The target is the archaeal large ribosomal subunit protein uL29. The site is a largely helical surface with an adjoining loop, and the binder is a nanobody.

Target sequence: MVKEVKELRGKSLEELREELEAARTELRNAGIKIITTGRGENMPSIRNLRRRIARILTIMKEKEIGRS

Starting nanobody: QVQLVESGGGSVQAGGSLRLSCAASGSTSGIIAVGWFRQAPGKEREGVAALSWDGSATYYADSVKGRFTVSLDNAKNTVYLQMNSLKPEDTALYYCAALVRVPLGPGREIDRIYWGQGTQVTVSA

Computed backbone of the complex, before any changes:
Amino acid sequence: MVKEVKELRGKSLEELREELEAARTELRNAGIKIITTGRGENMPSIRNLRRRIARILTIMKEKEIGRS
Amino acid sequence: QVQLVESGGGSVQAGGSLRLSCAASGSTSGIIAVGWFRQAPGKEREGVAALSWDGSATYYADSVKGRFTVSLDNAKNTVYLQMNSLKPEDTALYYCAALVRVPLGPGREIDRIYWGQGTQVTVSA
Repeated sequence: MVKEVKELRGKSLEELREELEAARTELRNAGIKIITTGRGENMPSIRNLRRRIARILTIMKEKEIGRS
Repeated sequence: QVQLVESGGGSVQAGGSLRLSCAASGSTSGIIAVGWFRQAPGKEREGVAALSWDGSATYYADSVKGRFTVSLDNAKNTVYLQMNSLKPEDTALYYCAALVRVPLGPGREIDRIYWGQGTQVTVSA
């Protein structure tokens, strides 16, 4: 967590937009895999991806208002 | 809680088309993806098609690729399954299912699958 946050804070807004889209794509694909089988509720990958997306969005908002 | 209601099933001749609807109501903001499944008599339920809730990612079983299309109407919280070039082997009870994020408290959540009651599709030779 601390290492991931430091990595993300070192990125530009453009790099963060790319990371966000990649994470959202992974979340969509994970959701498709789970619903396709009708099984696999509570997959850790879904939770981890949602948490990563939230961190990216928080850091992007901080950079937009001048905090880093 | 999410409720799913399927509609649009019926009888058609081989080569015909049907459009199924899956209307979602309740706490729909947590929906991650919706899938269509079918179960023929004496067979196991199988996944047919799926769609991410933002409409950008889809899945189709090999047996329906090129014939079935899944889509989303965000304004109606409704997922459609357009079934073209229907075959007798497509005869089944069709279900929709939704994968939903359910918050349980601060920093706590689970993902659950909710199922509709099903709608019958019958394709005669």

Residues are numbered sequentially along each chain, not by an antibody scheme, and all substitutions are in the binder. Every structure and every comparison between designs is computed, not measured.

## Round 1: A33G and R112M

A33 in CDR1 rests against target I35, while R112 in CDR3 only grazes target E41. Introduce A33G and R112M, and the result is a decline in predicted binding. The variant has no reliable pose, so any explanation is tentative, but glycine removes the methyl group that met I35. The starting design stays.

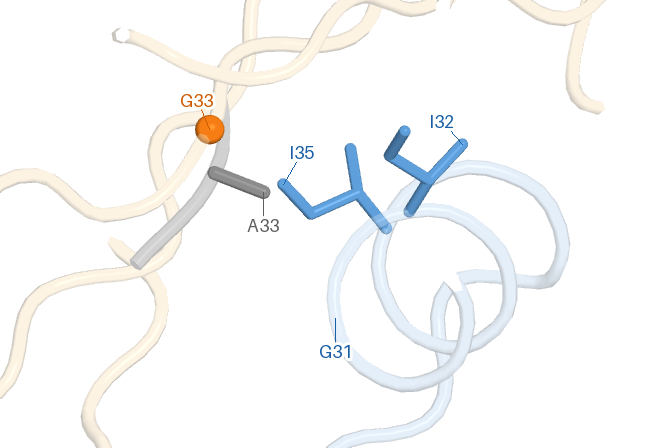
A33G near target G31, I32 and I35, with the old side chain in gray, the new in orange and target residues in blue. The close-ups each come from a single predicted structure, whose polar contacts are dashed; the text counts only contacts that most of the models share.

## Round 2: S56Q and R101M

S56 in CDR2 hydrogen-bonds to target R28, and R101 in CDR3 lies against target R50, like charge beside like. The predicted verdict on S56Q with R101M is improved binding.

Q56 packs against R28, and M101 spreads across target I46, R47 and R50. Binder D111 loses its salt bridge to R50 but hydrogen-bonds to the backbone of target M43. Methionine probably removes repulsion while fitting against the isoleucine and the arginines' hydrocarbon stems, although Q56 may also contribute. Both substitutions are carried forward.

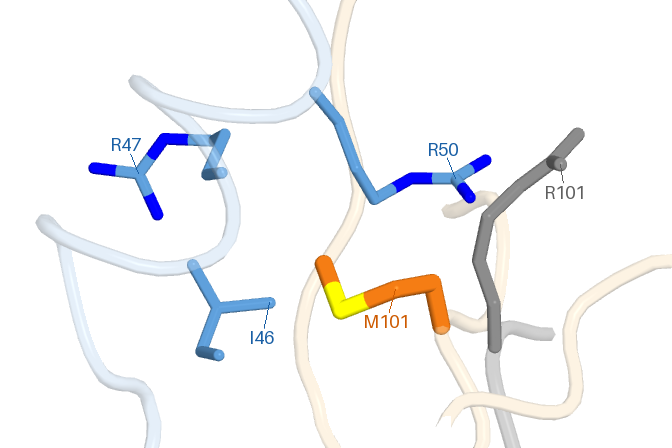
R101M beside target I46, R47 and R50.

## Round 3: S52Y and L99N

S52 in CDR2 contacts target R28, and L99 in CDR3 covers target G31 and I34. As modelled, S52Y with L99N is a large loss for binding. No dependable pose emerges. Tyrosine may crowd R28, and asparagine offers a polar amide to a nonpolar patch. The round 2 design stays.

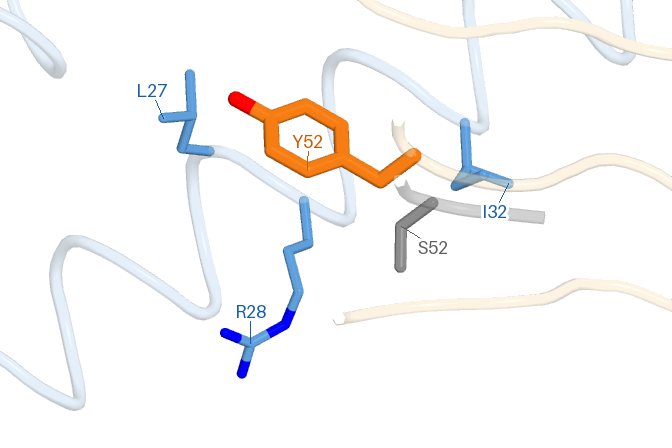
S52Y near target L27, R28 and I32.

## Round 4: S52I and M101Y

S52 touches target R28, and M101 spans target I46, R47 and R50. Together, S52I and M101Y greatly weaken predicted binding and are discarded.

I52 adds contacts with target G31 and I32, but Y101 keeps only R50, and binder E109 shifts its salt bridge from R50 to target R51. A rigid ring may follow this surface less well than flexible methionine.

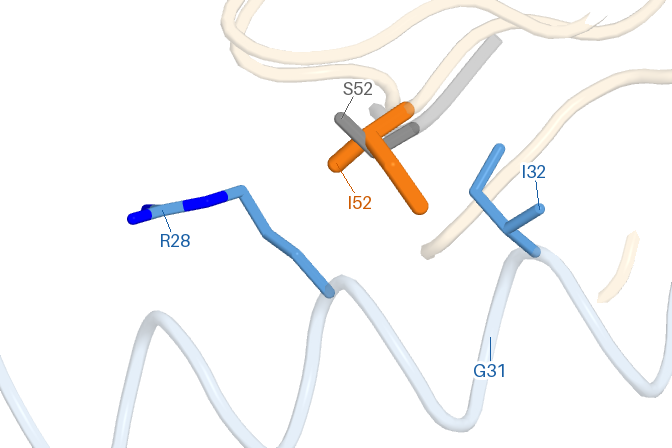
S52I with target R28, G31 and I32.

## Round 5: D111H and I113Y

In CDR3, D111 hydrogen-bonds to the backbone of target E41 and M43, while I113 lies along target I35 and G38 to G40. Introduce D111H and I113Y, and predicted binding falls steeply.

H111 touches target G40 and M43 without those hydrogen bonds. Y113 gains one to the backbone of target I34, but binder I110 and W115 lose contacts. The two rings may displace this end of CDR3. Neither is kept.

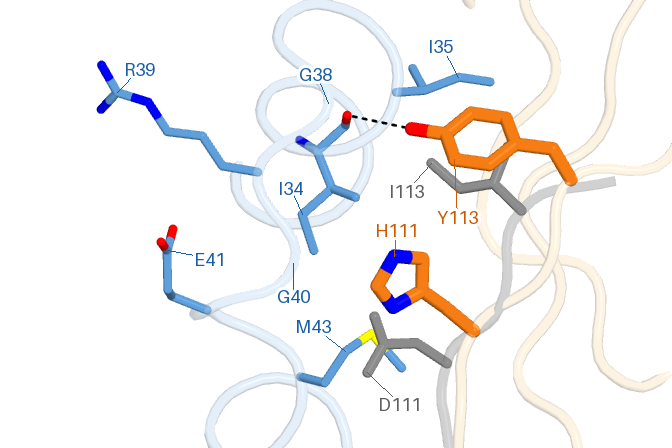
D111H and I113Y among target I34, I35, G38 to E41 and M43.

## Round 6: M101R and E109D

M101 covers target I46, R47 and R50, and E109 in CDR3 forms a salt bridge with R50. For M101R with E109D, the computed verdict is worse binding.

R101 again puts positive charge beside R50, and the shorter D109 merely brushes R47. Renewed repulsion and the lost salt bridge could each be responsible. The best design so far is unchanged.

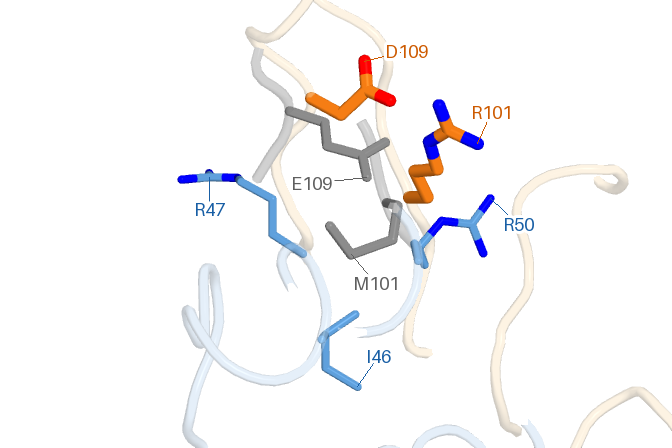
M101R and E109D facing target I46, R47 and R50.

## Round 7: R108W and E109D

R108 in CDR3 has no lasting target contact, whereas its neighbor E109 pairs with target R50. The model counts R108W with E109D as a loss for binding, and both are dropped.

W108 scarcely reaches target R51, and D109 rests on target R47 with no bridge to R50. Aspartate has now missed that bridge twice, suggesting that glutamate's extra methylene supplies necessary reach.

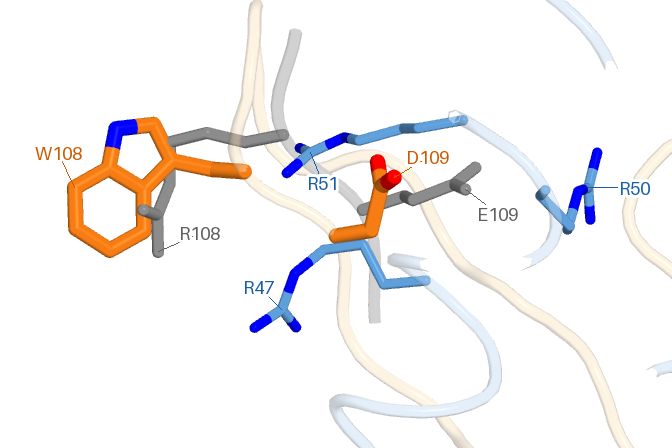
E109D and R108W near target R47, R50 and R51.

## Round 8: S52N and D54P

S52 and D54 in CDR2 both contact target R28, D54 through a salt bridge. S52N with D54P sharply weakens predicted binding. The pose is uncertain, but proline removes a charge partner for R28 and may distort the loop. The pair is set aside.

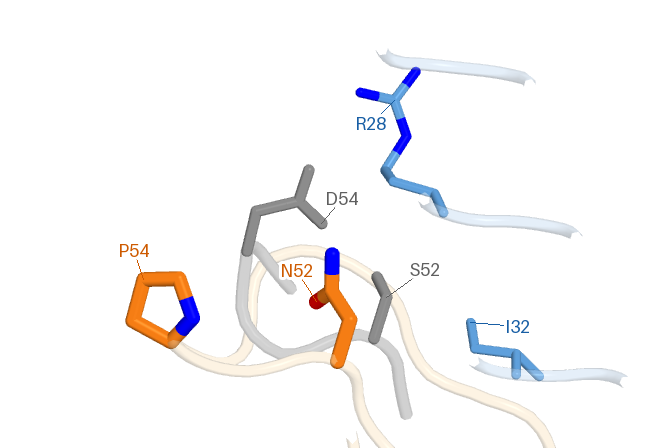
S52N and D54P near target R28 and I32.

## Round 9: L51W and M101E

L51 in CDR2 grazes target I32, and M101 lies across target I46, R47 and R50. Introduce L51W and M101E, and a large decline in binding is predicted, so neither stays. No convincing pose is found. Glutamate might complement the arginines, but it sacrifices nonpolar surface beside I46, and the bulky tryptophan could be disruptive in itself.

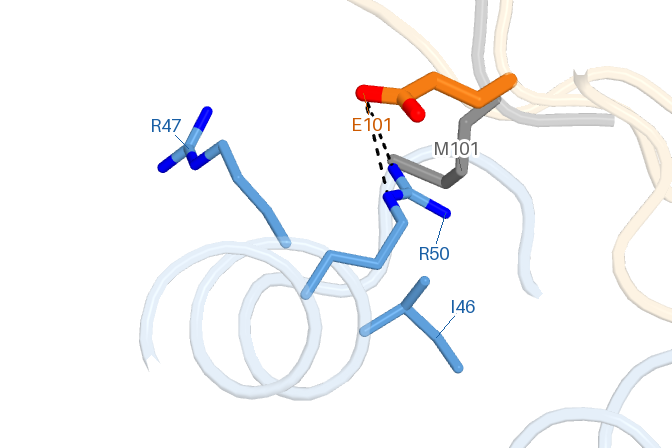
M101E near target I46, R47 and R50.

## Round 10: A33E and Y59T

A33 now sits against target G31 and I35, and Y59 in CDR2 leans on target T36. The predicted verdict on A33E with Y59T is much worse binding. The model cannot place this variant reliably. Glutamate may bury a charge in a tight nonpolar space, while threonine may fall short of T36. Both are dropped.

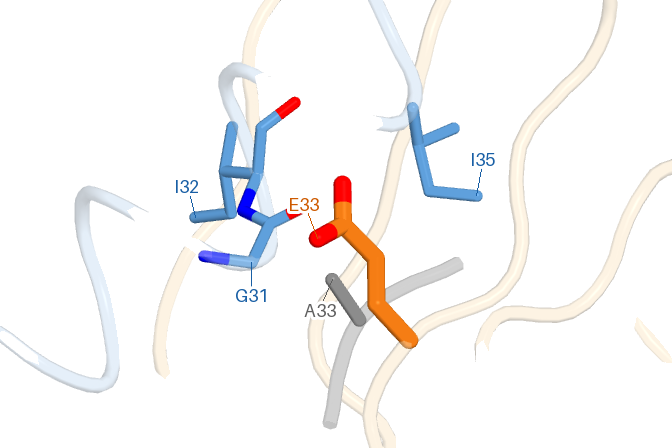
A33E near target G31, I32 and I35.

## Round 11: M101R and G107N

M101 contacts target I46, R47 and R50, while G107 in CDR3 brushes target R51. As computed, M101R with G107N is a loss for binding, and the round 2 design stays.

N107 still only brushes R51, while R101 again keeps only its like-charge contact with R50. Read alongside rounds 2 and 6, this points to a preference for methionine, though position 101 never changes alone.

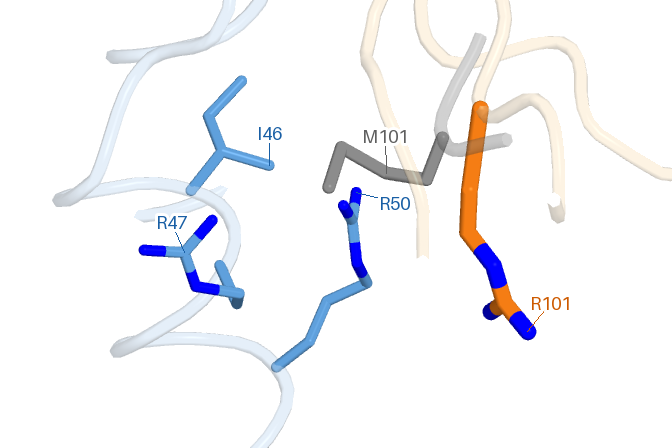
M101R beside target I46, R47 and R50.

## Round 12: D54F and D111M

D54 pairs with target R28, and D111 contacts target E41 to M43, partly through backbone hydrogen bonds. D54F with D111M greatly weakens modelled binding and is discarded. There is no trustworthy pose, but neither nonpolar side chain can replace a carboxylate's bonds, so two anchors are probably lost together.

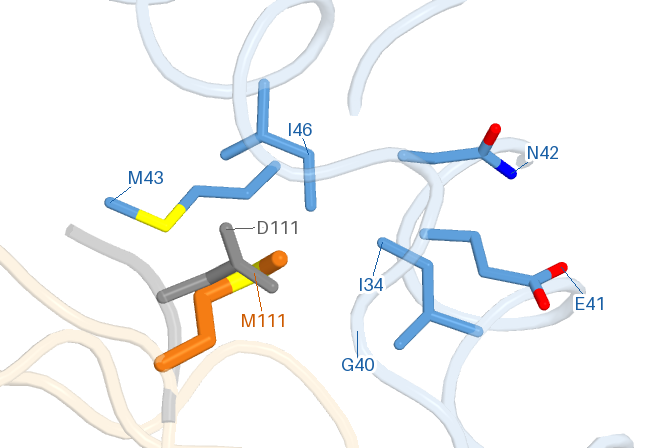
D111M near target I34, G40 to M43 and I46.

## Round 13: A97F and I110S

In CDR3, A97 lightly touches target I35, and I110 rests on target N42. Introduce A97F and I110S, and predicted binding drops markedly. With no settled pose, the cause is unclear, although phenylalanine may be too large for the base of the loop. Neither is retained.

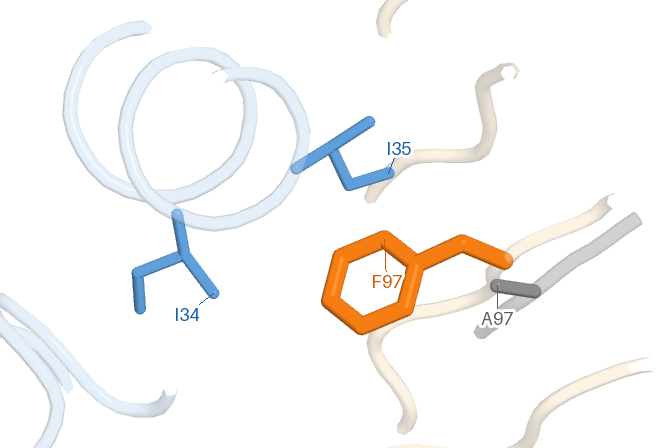
A97F near target I34 and I35.

## Round 14: S52E and M101D

S52 meets target R28, and M101 meets target I46, R47 and R50. For S52E with M101D, the modelled verdict is far worse binding, and both are dropped. The pose is again unresolved. As in round 9, placing acid near arginine does not appear to make up for poor fit or lost nonpolar contact.

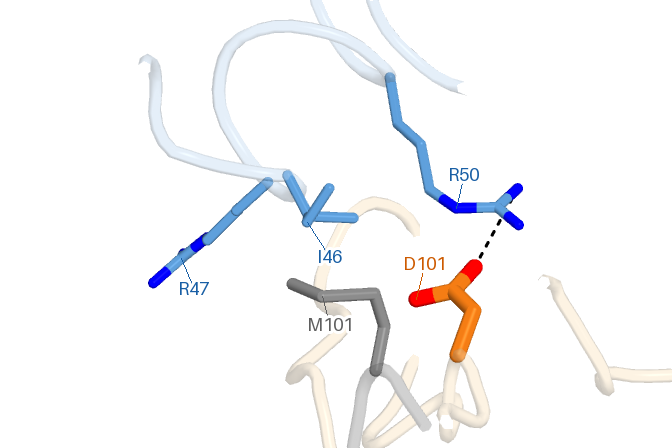
M101D near target I46, R47 and R50.

## Round 15: A33S and Y59D

A33 contacts target G31 and I35, and Y59 contacts target T36. By prediction, A33S with Y59D is a large gain for binding.

Binder S33 hydrogen-bonds to the backbone of target G31 and touches target I32. D59 forms a salt bridge with target K33, hydrogen-bonds to T36 and also meets target I32. Binder F37 settles on I35, and binder A50 on target I32 and I35. Short polar side chains seem to find partners while letting the nonpolar surfaces close together. The pair shares the credit and enters the best design so far.

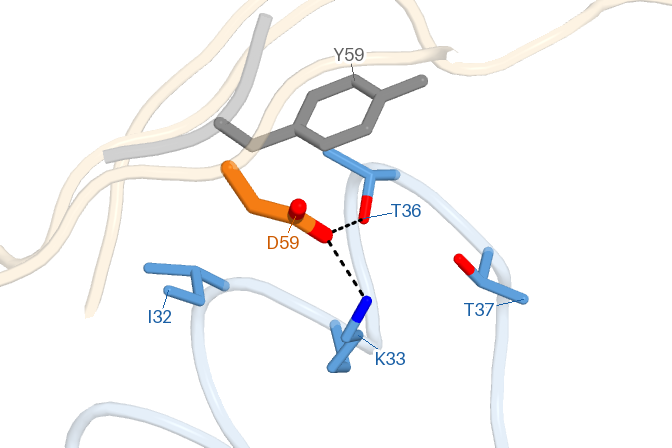
Y59D with target I32, K33, T36 and T37.

## Round 16: S33R and A50K

Binder S33 bonds to the backbone of target G31, and A50 in CDR2 nestles against target I32 and I35. S33R with A50K severely weakens predicted binding. No credible pose results. Two long, positive side chains probably cannot fit these close quarters on an already basic target. The round 15 design stays.

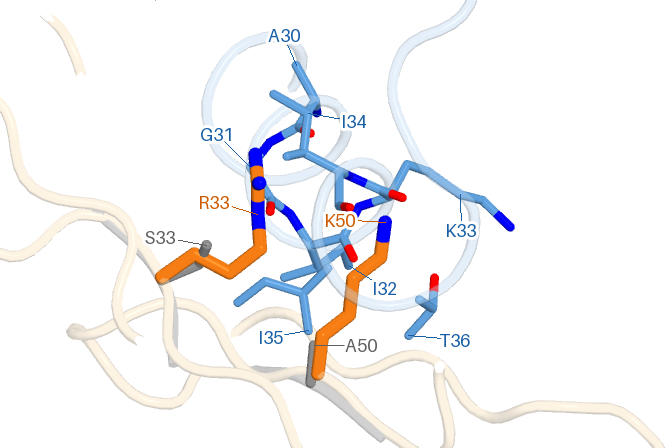
S33R and A50K laid onto the earlier design's pose, beside target A30 to T36.

## Round 17: I32L and S52A

Binder I32 in CDR1 skims target L27, G31, I46 and R50, while S52 touches target R28. Introduce I32L and S52A, and a steep decline in binding is predicted.

L32 packs against L27 and I46, and A52 still meets R28, while binder D59, L99 and M101 each lose a contact. These modest shifts do not readily explain so large an effect. Neither substitution is kept.

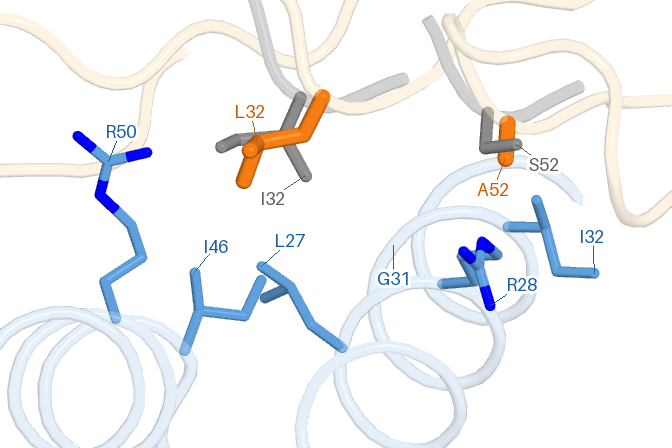
Binder I32L and S52A among target L27, R28, G31, I32, I46 and R50.

## Round 18: D59E and D111Q

D59 bonds to target K33 and T36, and D111 now forms a salt bridge with target R39 and touches target I46. The predicted verdict on D59E with D111Q is worse binding, so both are dropped.

E59 keeps only its contact with target I32, and Q111 just grazes target I34, G40 and I46. Both salt bridges disappear, probably because glutamate overshoots and glutamine lacks charge.

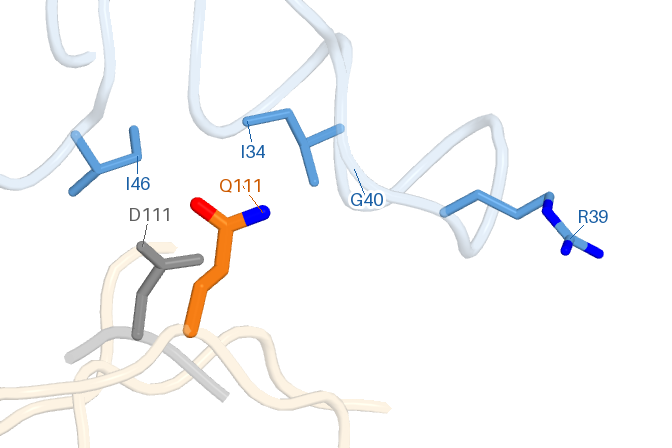
D111Q near target I34, R39, G40 and I46.

## What the target favors

The best design overall comes from round 15 and carries A33S, S56Q, Y59D and R101M. It is predicted to bind far better than the start, with moderate confidence in the modelled interface.

Final nanobody: QVQLVESGGGSVQAGGSLRLSCAASGSTSGIISVGWFRQAPGKEREGVAALSWDGQATDYADSVKGRFTVSLDNAKNTVYLQMNSLKPEDTALYYCAALVMVPLGPGREIDRIYWGQGTQVTVSA

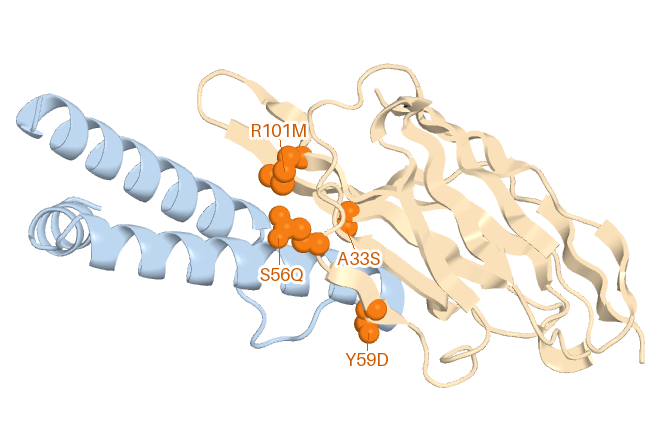
The final complex, with the target in pale blue, the binder in pale orange and side chains that differ from the start as orange spheres.

The predictions favor a close-fitting center bordered by salt bridges. Binder F37, A50, L99 and I113 cover the patch formed by target I32, I34 and I35, while a small serine at binder position 33 bonds to the backbone of target G31. Flexible, uncharged M101 suits target I46 and the neighboring arginines.

Around this center, binder D54 pairs with target R28, supported by Q56. Binder D59 pairs with target K33, E109 with target R50, and D111 with target R39. Length appears to matter as well as charge, with aspartate favored at 59 and glutamate at 109.

Because substitutions come in pairs, advice on single positions remains inference. Even so, the predictions discourage long, charged side chains at binder positions 33 and 50, charge or an aromatic ring at 101, loss of the bordering carboxylates, and replacement of S52, where every alternative tried belongs to a much poorer design.